Reading changes to a nanobody against bacterial acyl carrier protein

The starting design is a nanobody of 119 residues that sets all three CDR loops against a largely helical face of its target, bacterial acyl carrier protein.

Target sequence: MDSKLQKIFAETIGISIDKIADDLKYSSIPEWDSITHMTLIAVIEQEFDIMIDAEDVIDMNSFAKAKEIVAKYMD

Starting nanobody: QVQLAETGGGLVQPGGARTLSCAASESDFILYIYGWYRQAPGKPRELVAEIDLFGLTKYGDSLKGRFTISRDNAANTVNLQMNNLAPEDTALYYCNAKVVENFRLYDYWGQGTQVTVSS

Structure prediction before any mutation:
Amino acid sequence: MDSKLQKIFAETIGISIDKIADDLKYSSIPEWDSITHMTLIAVIEQEFDIMIDAEDVIDMNSFAKAKEIVAKYMD
Amino acid sequence: QVQLAETGGGLVQPGGARTLSCAASESDFILYIYGWYRQAPGKPRELVAEIDLFGLTKYGDSLKGRFTISRDNAANTVNLQMNNLAPEDTALYYCNAKVVENFRLYDYWGQGTQVTVSS
């Protein structure tokens, strides 16, 4: 789960996979902006076959939060 | 499809203040990126302010902290507080909403509300 999510982040945001760490935060790099965030959500939903609630979309403001949130939907 | 309706325009004295409001008719209001743009006659439309789904704001270069965008998720409204208005602020002000659906970026626009600054 975590490595698949890390790859999705790297490919969608367009940065090196080794930069996808728990402390990576929304808007801390210019590549992770609001348009890219919504694209990221769409890719995650497609790759994990899940539908993320609006409140969780706006709560997903770091890679650490992304792991926590996606795990919630995998149960 | 979001529908956007601007209110609050009108005639304002120089140095005055005005609040524009944009009502959004969409149940997923919090997932949209909202903005205010303006267009004066014979000039291109320009960004005034934008507020994203996380509440992060950005402003057009020429505004120098005179304008403030905010969003009220309970009322489904996006507001633009304009202070110390000058004749160069005279323009048609548009509400804008952006969303990504089916891996495509969509823009939606209101009809605009006129703000006229004159003595």

Residues are numbered sequentially along each chain, without an antibody numbering scheme. Every structure and binding change here is computed, and none is measured in the lab.

In the binder's CDR1, I30 and L31 rest on target A54, L31 also reaches target V57, and I33 lies against target S34 and I35. In CDR2, D52 hydrogen-bonds to target Y26, L53 meets target S34 and I58, and F54 sits among target Y26, H37, I58, M60 and N61. In CDR3, V100 covers target M38, L105 meets target I35, and F103 lies along target A42, V43 and Q46.

Every change is made in the binder. Each design is built on and compared with the reference, the best design so far, and its changes carry forward only if it becomes the new reference.

Design 1. Should I33L with V100A be considered a gain-of-binding variant?

Prediction: No, it loses binding. In the reference, these residues cover target S34, I35 and M38. Leucine moves a branch point and alanine removes hydrophobic surface, so either could loosen the fit. The variant cannot be placed reliably on the target, which leaves its contacts unknown.

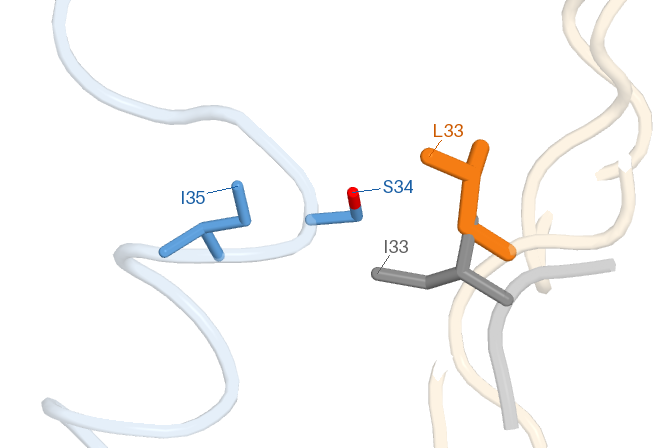
Binder change I33L beside target S34 and I35, with the old side chain gray, the new one orange and target residues blue. In every panel, a dashed line is a polar contact in that particular model; a bond that most other predictions lack is treated as absent in the text.

Design 2. Does I30K with I33V strengthen the binder's hold on the target?

Prediction: No, binding stays roughly where it was. K30 keeps the contact with target A54 and adds a salt bridge to target E55. The shorter V33 loses target I35 and only grazes S34 and M38. The effects may offset each other, or both may be small.

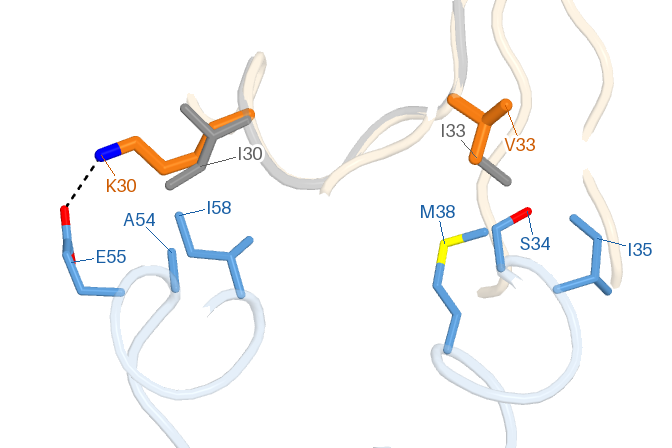
Binder changes I30K and I33V near target S34, I35, M38, A54 and E55.

Design 3. Do L53G and L105I make the binder bind better?

Prediction: No, binding stays about the same. Glycine gives up leucine's packing against target S34 and I58, while I105 still meets target I35. Neighbours may make up the loss: binder I30 now reaches target I58, binder L31 reaches target M38, and binder D52 hydrogen-bonds to target S34.

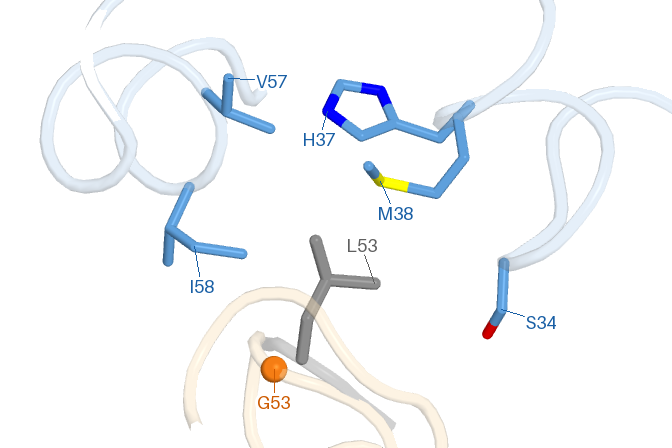
Binder change L53G among target S34, H37, M38, V57 and I58.

Design 4. Is I33V with L56I affinity-enhancing, affinity-reducing or affinity-neutral?

Prediction: Affinity-neutral. V33 again draws back from target S34 and I35. In CDR2, L56 only brushes target S27, whereas I56 settles against target Y26. With two neutral designs containing I33V, isoleucine's extra carbon seems to contribute little.

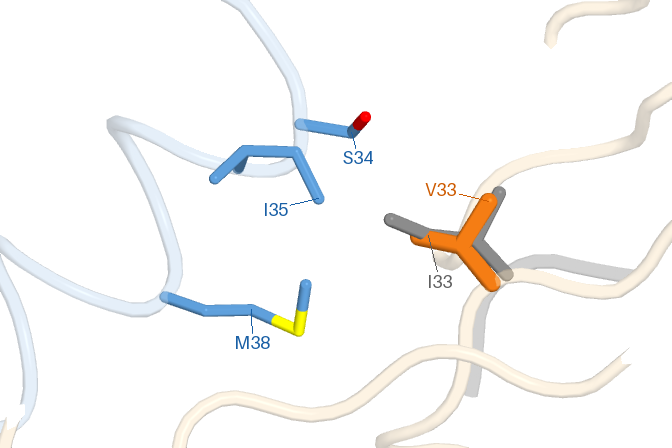
Binder change I33V beside target S34, I35 and M38.

Design 5. Is binding gained or reduced with L31F and F103V?

Prediction: Reduced. No dependable bound arrangement emerges. A ring may be too bulky where L31 fits against target A54 and V57, and valine may be too short to span target A42, V43 and Q46 as F103 does. Either could account for the loss.

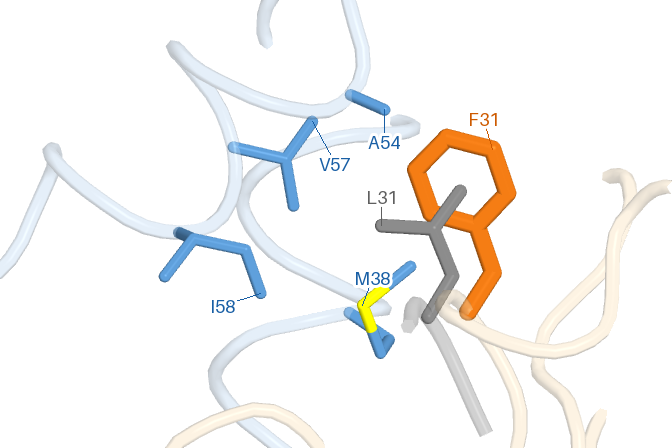
Binder change L31F near target M38, A54, V57 and I58.

Design 6. Would D52W with F54R help or hurt the interaction?

Prediction: Hurt, and badly. Tryptophan replaces the small carboxylate that hydrogen-bonds to target Y26, and arginine brings a charge to the partly hydrophobic site around target Y26, I58 and M60. Both are plausible causes, but the variant's placement is too uncertain to show what happens.

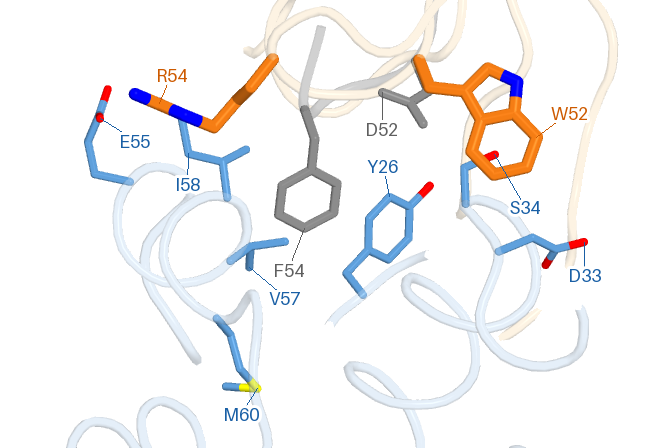
Binder changes D52W and F54R, with the variant laid onto the earlier design's pose, near target Y26, S34, I58 and M60.

Design 7. Does I33N with E101R count as a gain-of-binding variant?

Prediction: Yes, it gains a great deal and becomes the reference. Where isoleucine simply rests on target S34 and I35, N33 hydrogen-bonds to S34 and lies against M38. An amide is a natural partner for a serine hydroxyl. Position 101 in CDR3 has no lasting target contact before or after, though reversing its charge might suit this acidic protein from a distance. The credit belongs to the pair.

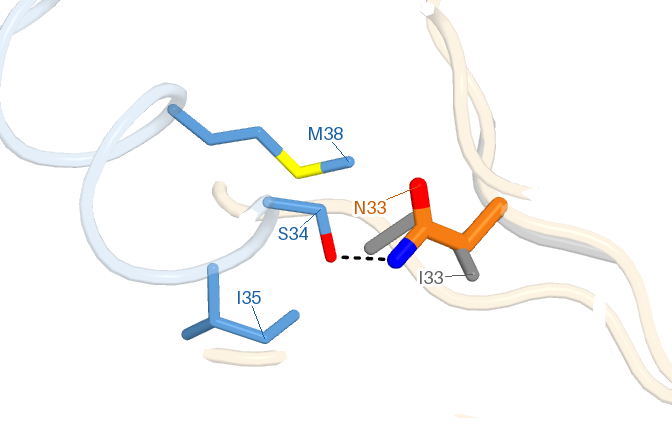
Binder change I33N beside target S34, I35 and M38.

Design 8. Do L31R and F54Y strengthen how the binder holds on?

Prediction: No, binding gets much weaker. Arginine puts a charge where leucine covers the nonpolar target residues A54 and V57. Tyrosine adds a hydroxyl to a ring already surrounded by target Y26, H37, I58, M60 and N61. Poorly accommodated polar groups are a possible explanation, though there is no trustworthy complex to check.

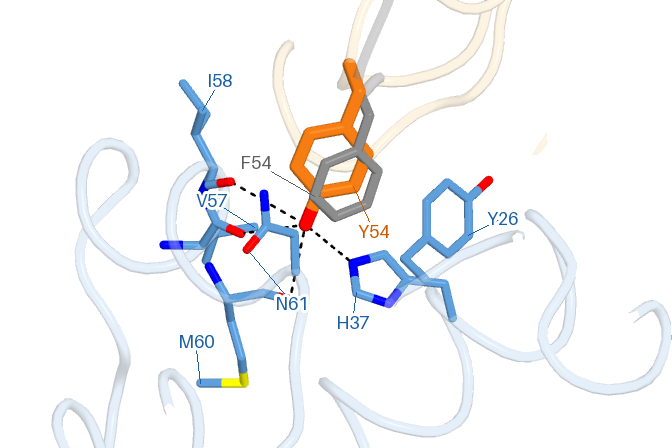
Binder change F54Y among target Y26, H37, I58, M60 and N61.

Design 9. Does the binder bind better with L31H and V99Y?

Prediction: No, it binds far worse. The more polar H31 fails to keep leucine's contacts with target A54 and V57. In CDR3, Y99 trades valine's faint touch on target M38 for no stable contact. Lost packing at position 31 is the more visible cost, though tyrosine may contribute.

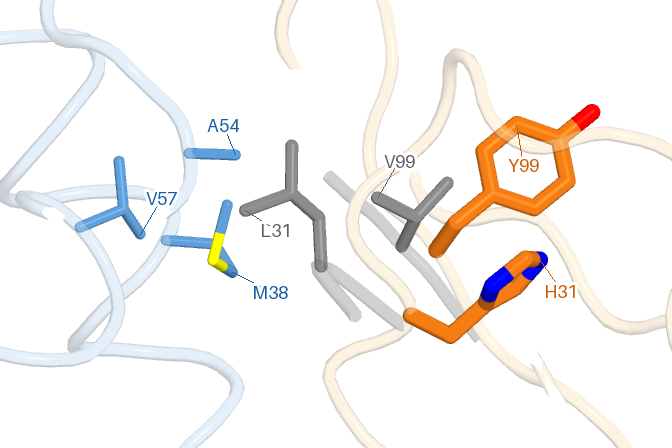
Binder changes L31H and V99Y near target M38, A54 and V57.

Design 10. How would you categorise I30R with F54M: affinity-enhancing, affinity-reducing or affinity-neutral?

Prediction: Affinity-enhancing, and this becomes the reference. R30 leaves target A54, forms a salt bridge with target E55 and lies against target I58. M54 keeps phenylalanine's contacts except the one with target M60. Arginine offers both a charge and a long stem for packing, and flexible methionine may adapt well to its site, but their shares cannot be separated.

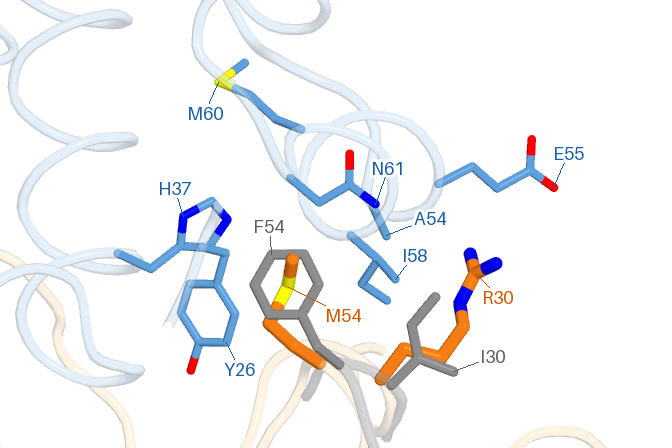
Binder changes I30R and F54M near target Y26, H37, E55, I58 and N61.

Design 11. With R30K and N33V, is binding gained or reduced?

Prediction: Greatly reduced. K30 rests on target A54 and I58 without the salt bridge to E55. V33 still meets target M38 but has no side-chain group to hydrogen-bond to S34. Nearby, binder D52 gains packing on target Y26, and binder L53 loses the contact it makes with target M38 in the reference. The two missing polar links probably matter.

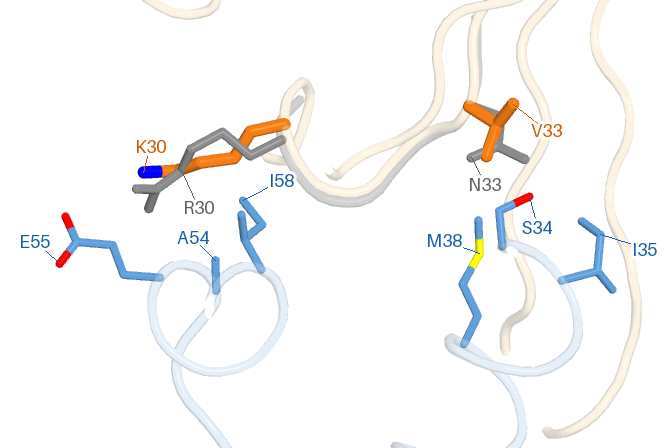
Binder changes R30K and N33V near target S34, M38, A54, E55 and I58.

Design 12. Would R30K with N33Q help or hurt?

Prediction: Hurt. K30 retains the salt bridge to target E55, and Q33 retains the hydrogen bond to target S34 but loses M38. Binder D52 and L53 shift their contacts as in design 11. These two designs differ only at position 33, so the smaller predicted loss here favors an amide over valine. The remaining deficit could reflect glutamine's extra length or the lysine.

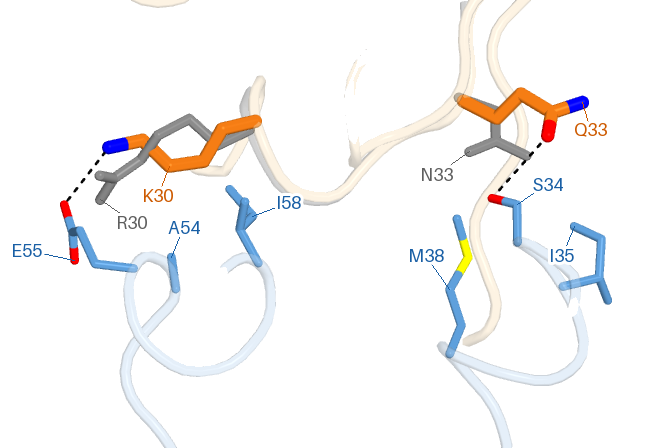
Binder changes R30K and N33Q near target S34, M38, A54, E55 and I58.

Design 13. Should K98L with V99R be considered a gain-of-binding variant?

Prediction: Yes, it gains binding and becomes the reference. Both old CDR3 residues merely skim target M38. Now L98 packs against target I35 and R99 against M38. Leucine suits that hydrophobic surface, and arginine can plausibly lay its stem on methionine while leaving its charge in water. The pair improves coverage of this helix without altering net charge.

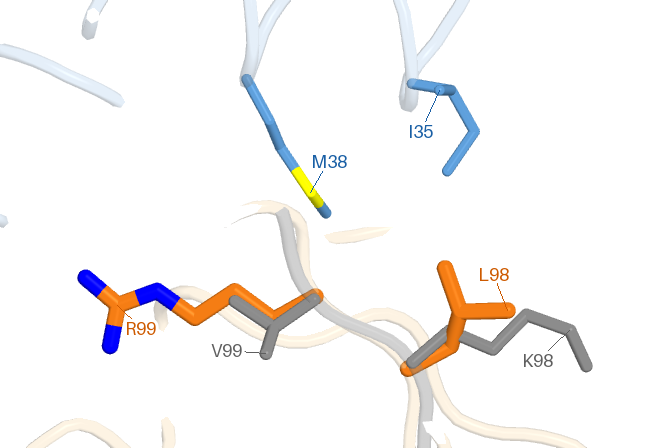
Binder changes K98L and V99R beside target I35 and M38.

Design 14. Does R99S with V100L strengthen the hold on the target?

Prediction: No, binding gets much weaker. The short S99 hardly reaches target M38. V100 touches both target I35 and M38 in the reference, while L100, though larger, keeps only M38. Thinner coverage of these residues is a likely cause, and the lost positive charge may add to it.

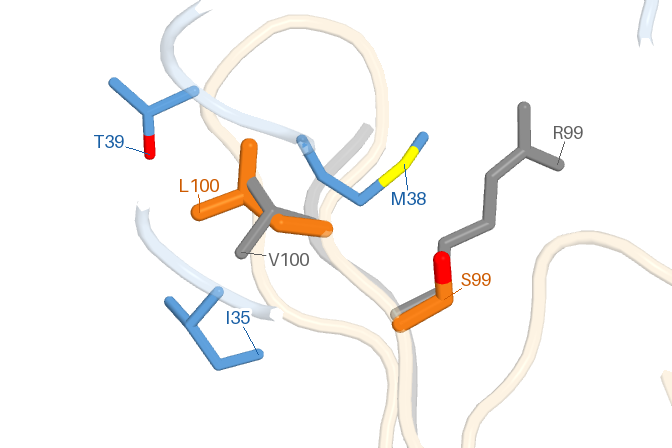
Binder changes R99S and V100L near target I35, M38 and T39.

Design 15. Do L31Y and L53M make the binder bind better?

Prediction: No, it binds far worse. Y31 keeps target A54 and V57 and adds hydrogen bonds to the target backbone at I52 and A54. M53 keeps target M38 but trades S34 for V57. Binder R30 picks up target A54 and regains the E55 salt bridge, which the current reference lacks. Meanwhile binder M54 loses target N61 and binder R99 loses target M38. With so much gained, the contacts do not readily explain the large drop.

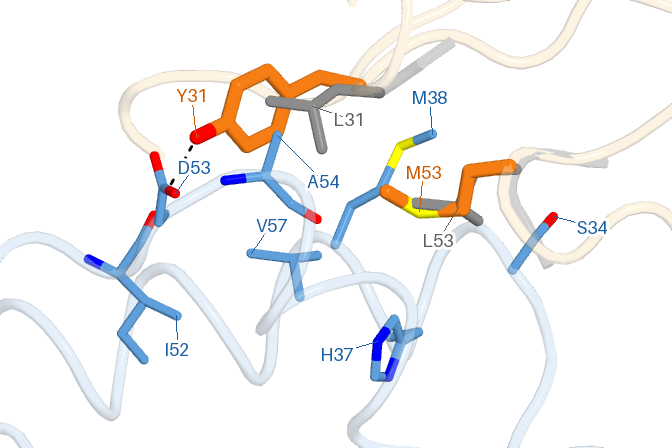
Binder changes L31Y and L53M near target S34, M38, I52, A54 and V57.

Design 16. Is D52L with M54S affinity-enhancing, affinity-reducing or affinity-neutral?

Prediction: Affinity-reducing. L52 packs against target Y26, S34 and H37 but gives up the hydrogen bond to Y26. Of methionine's partners, S54 keeps only target I58. The binder shifts: its N33 gains hydrogen bonds to target H37 and the S34 backbone and touches M38, while its L31 loses target V57 and its L53 loses target S34 and M38. The new bonds apparently do not make up for the loosened packing.

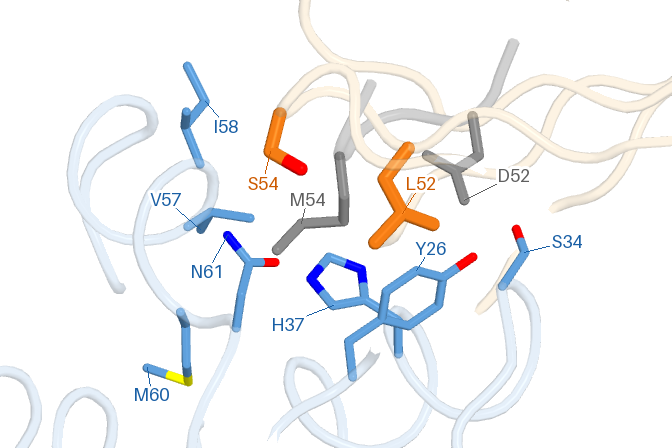
Binder changes D52L and M54S near target Y26, S34, H37, I58 and N61.

Design 17. Is binding gained or reduced by R99Y with V100F?

Prediction: Greatly reduced. Y99 loses target M38 and, as in design 9, finds no stable partner. F100 keeps target M38 but exchanges I35 for T39. Binder L98 also loses target I35, and binder F103 loses target Q46. The rings seem to disturb how CDR3 sits, even though binder R101 gains a salt bridge to target E45 and a hydrogen bond to the target I52 backbone, and binder L31 reaches target I58.

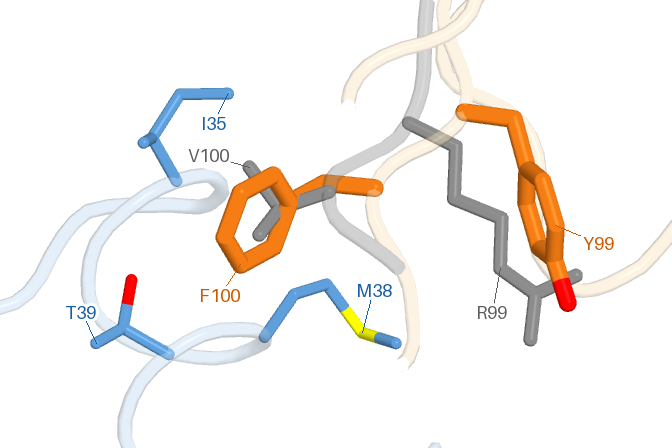
Binder changes R99Y and V100F near target I35, M38 and T39.

Design 18. Would L31V with N33D help or hurt the interaction?

Prediction: Hurt. V31 still meets target A54 and V57, and D33 keeps the hydrogen bond to target S34 while adding contact with M38. The contacts therefore do not explain the loss. Valine may pack less fully, or a negative charge may be unwelcome against an acidic target.

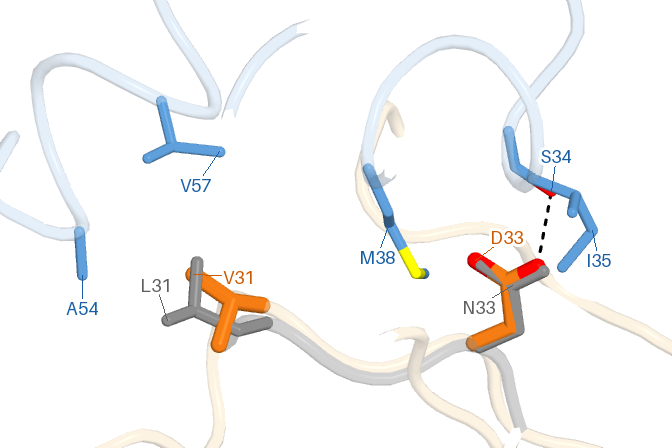
Binder changes L31V and N33D near target S34, M38, A54 and V57.

Design 19. Does R30G with F103V count as a gain-of-binding variant?

Prediction: No, it loses binding. G30 retains only a trace of arginine's contact with target I58, and V103 loses the ring's contacts with target A42, V43 and Q46. Both changes strip away packing surface, which probably accounts for the result.

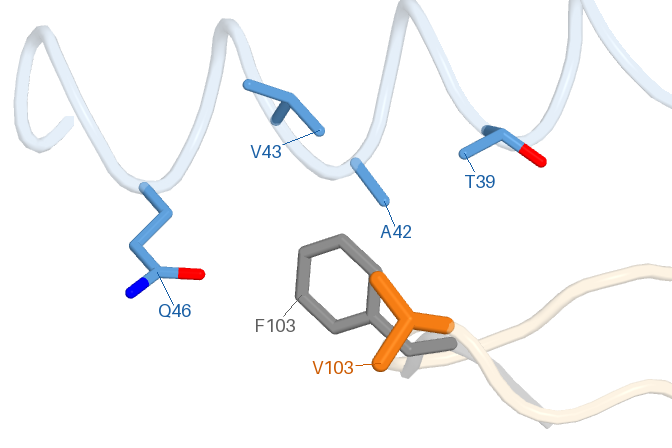
Binder change F103V near target T39, A42, V43 and Q46.

The best design overall is design 13, which carries I30R, I33N, F54M, K98L, V99R and E101R. It is predicted to bind far better than the starting design, and its interface is modelled with confidence.

Final nanobody: QVQLAETGGGLVQPGGARTLSCAASESDFRLYNYGWYRQAPGKPRELVAEIDLMGLTKYGDSLKGRFTISRDNAANTVNLQMNNLAPEDTALYYCNALRVRNFRLYDYWGQGTQVTVSS

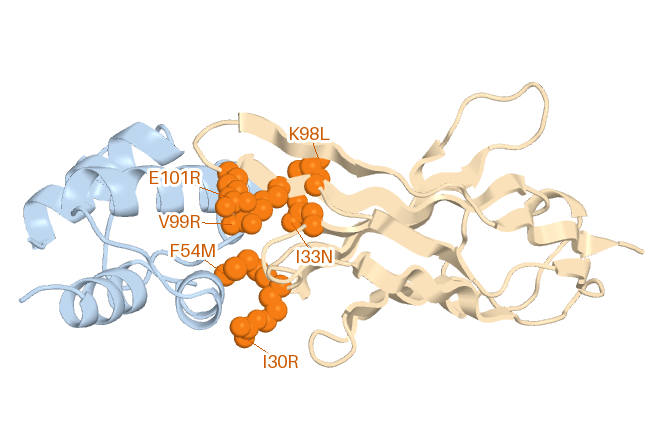
The whole final complex, with the target pale blue, the binder pale orange and side chains that differ from the start as orange spheres.

What does this target want from a binder? Because the changes come in pairs, most preferences are inferences. The predictions favor close hydrophobic coverage with a few well-placed polar groups. In CDR1, that means leucine at binder position 31 against target A54 and V57, since every design replacing it fares worse, and a small, neutral amide at 33 to hydrogen-bond to target S34. Arginine suits position 30, where it lies on target I58, although its salt bridge to target E55 comes and goes and is absent from the final model.

In CDR2, the predictions favor D52 for its hydrogen bond to target Y26, and a sizeable nonpolar side chain such as methionine at 54, among target Y26, H37, I58 and N61. Binder L53 covers target S34 and M38 but appears dispensable in the starting design. In CDR3, they favor L98, R99 and the compact V100 over target I35 and M38, with the F103 ring along target A42, V43 and Q46. Binder R101 belongs to a strongly favored pair but makes no steady contact in the final model.

The predictions argue against rings at binder positions 31, 99 and 100, charged or hydroxyl-bearing residues at 54, and a small side chain at 103. They also caution against trading established packing for extra hydrogen bonds or salt bridges, since several designs gain those links and are still predicted to bind worse.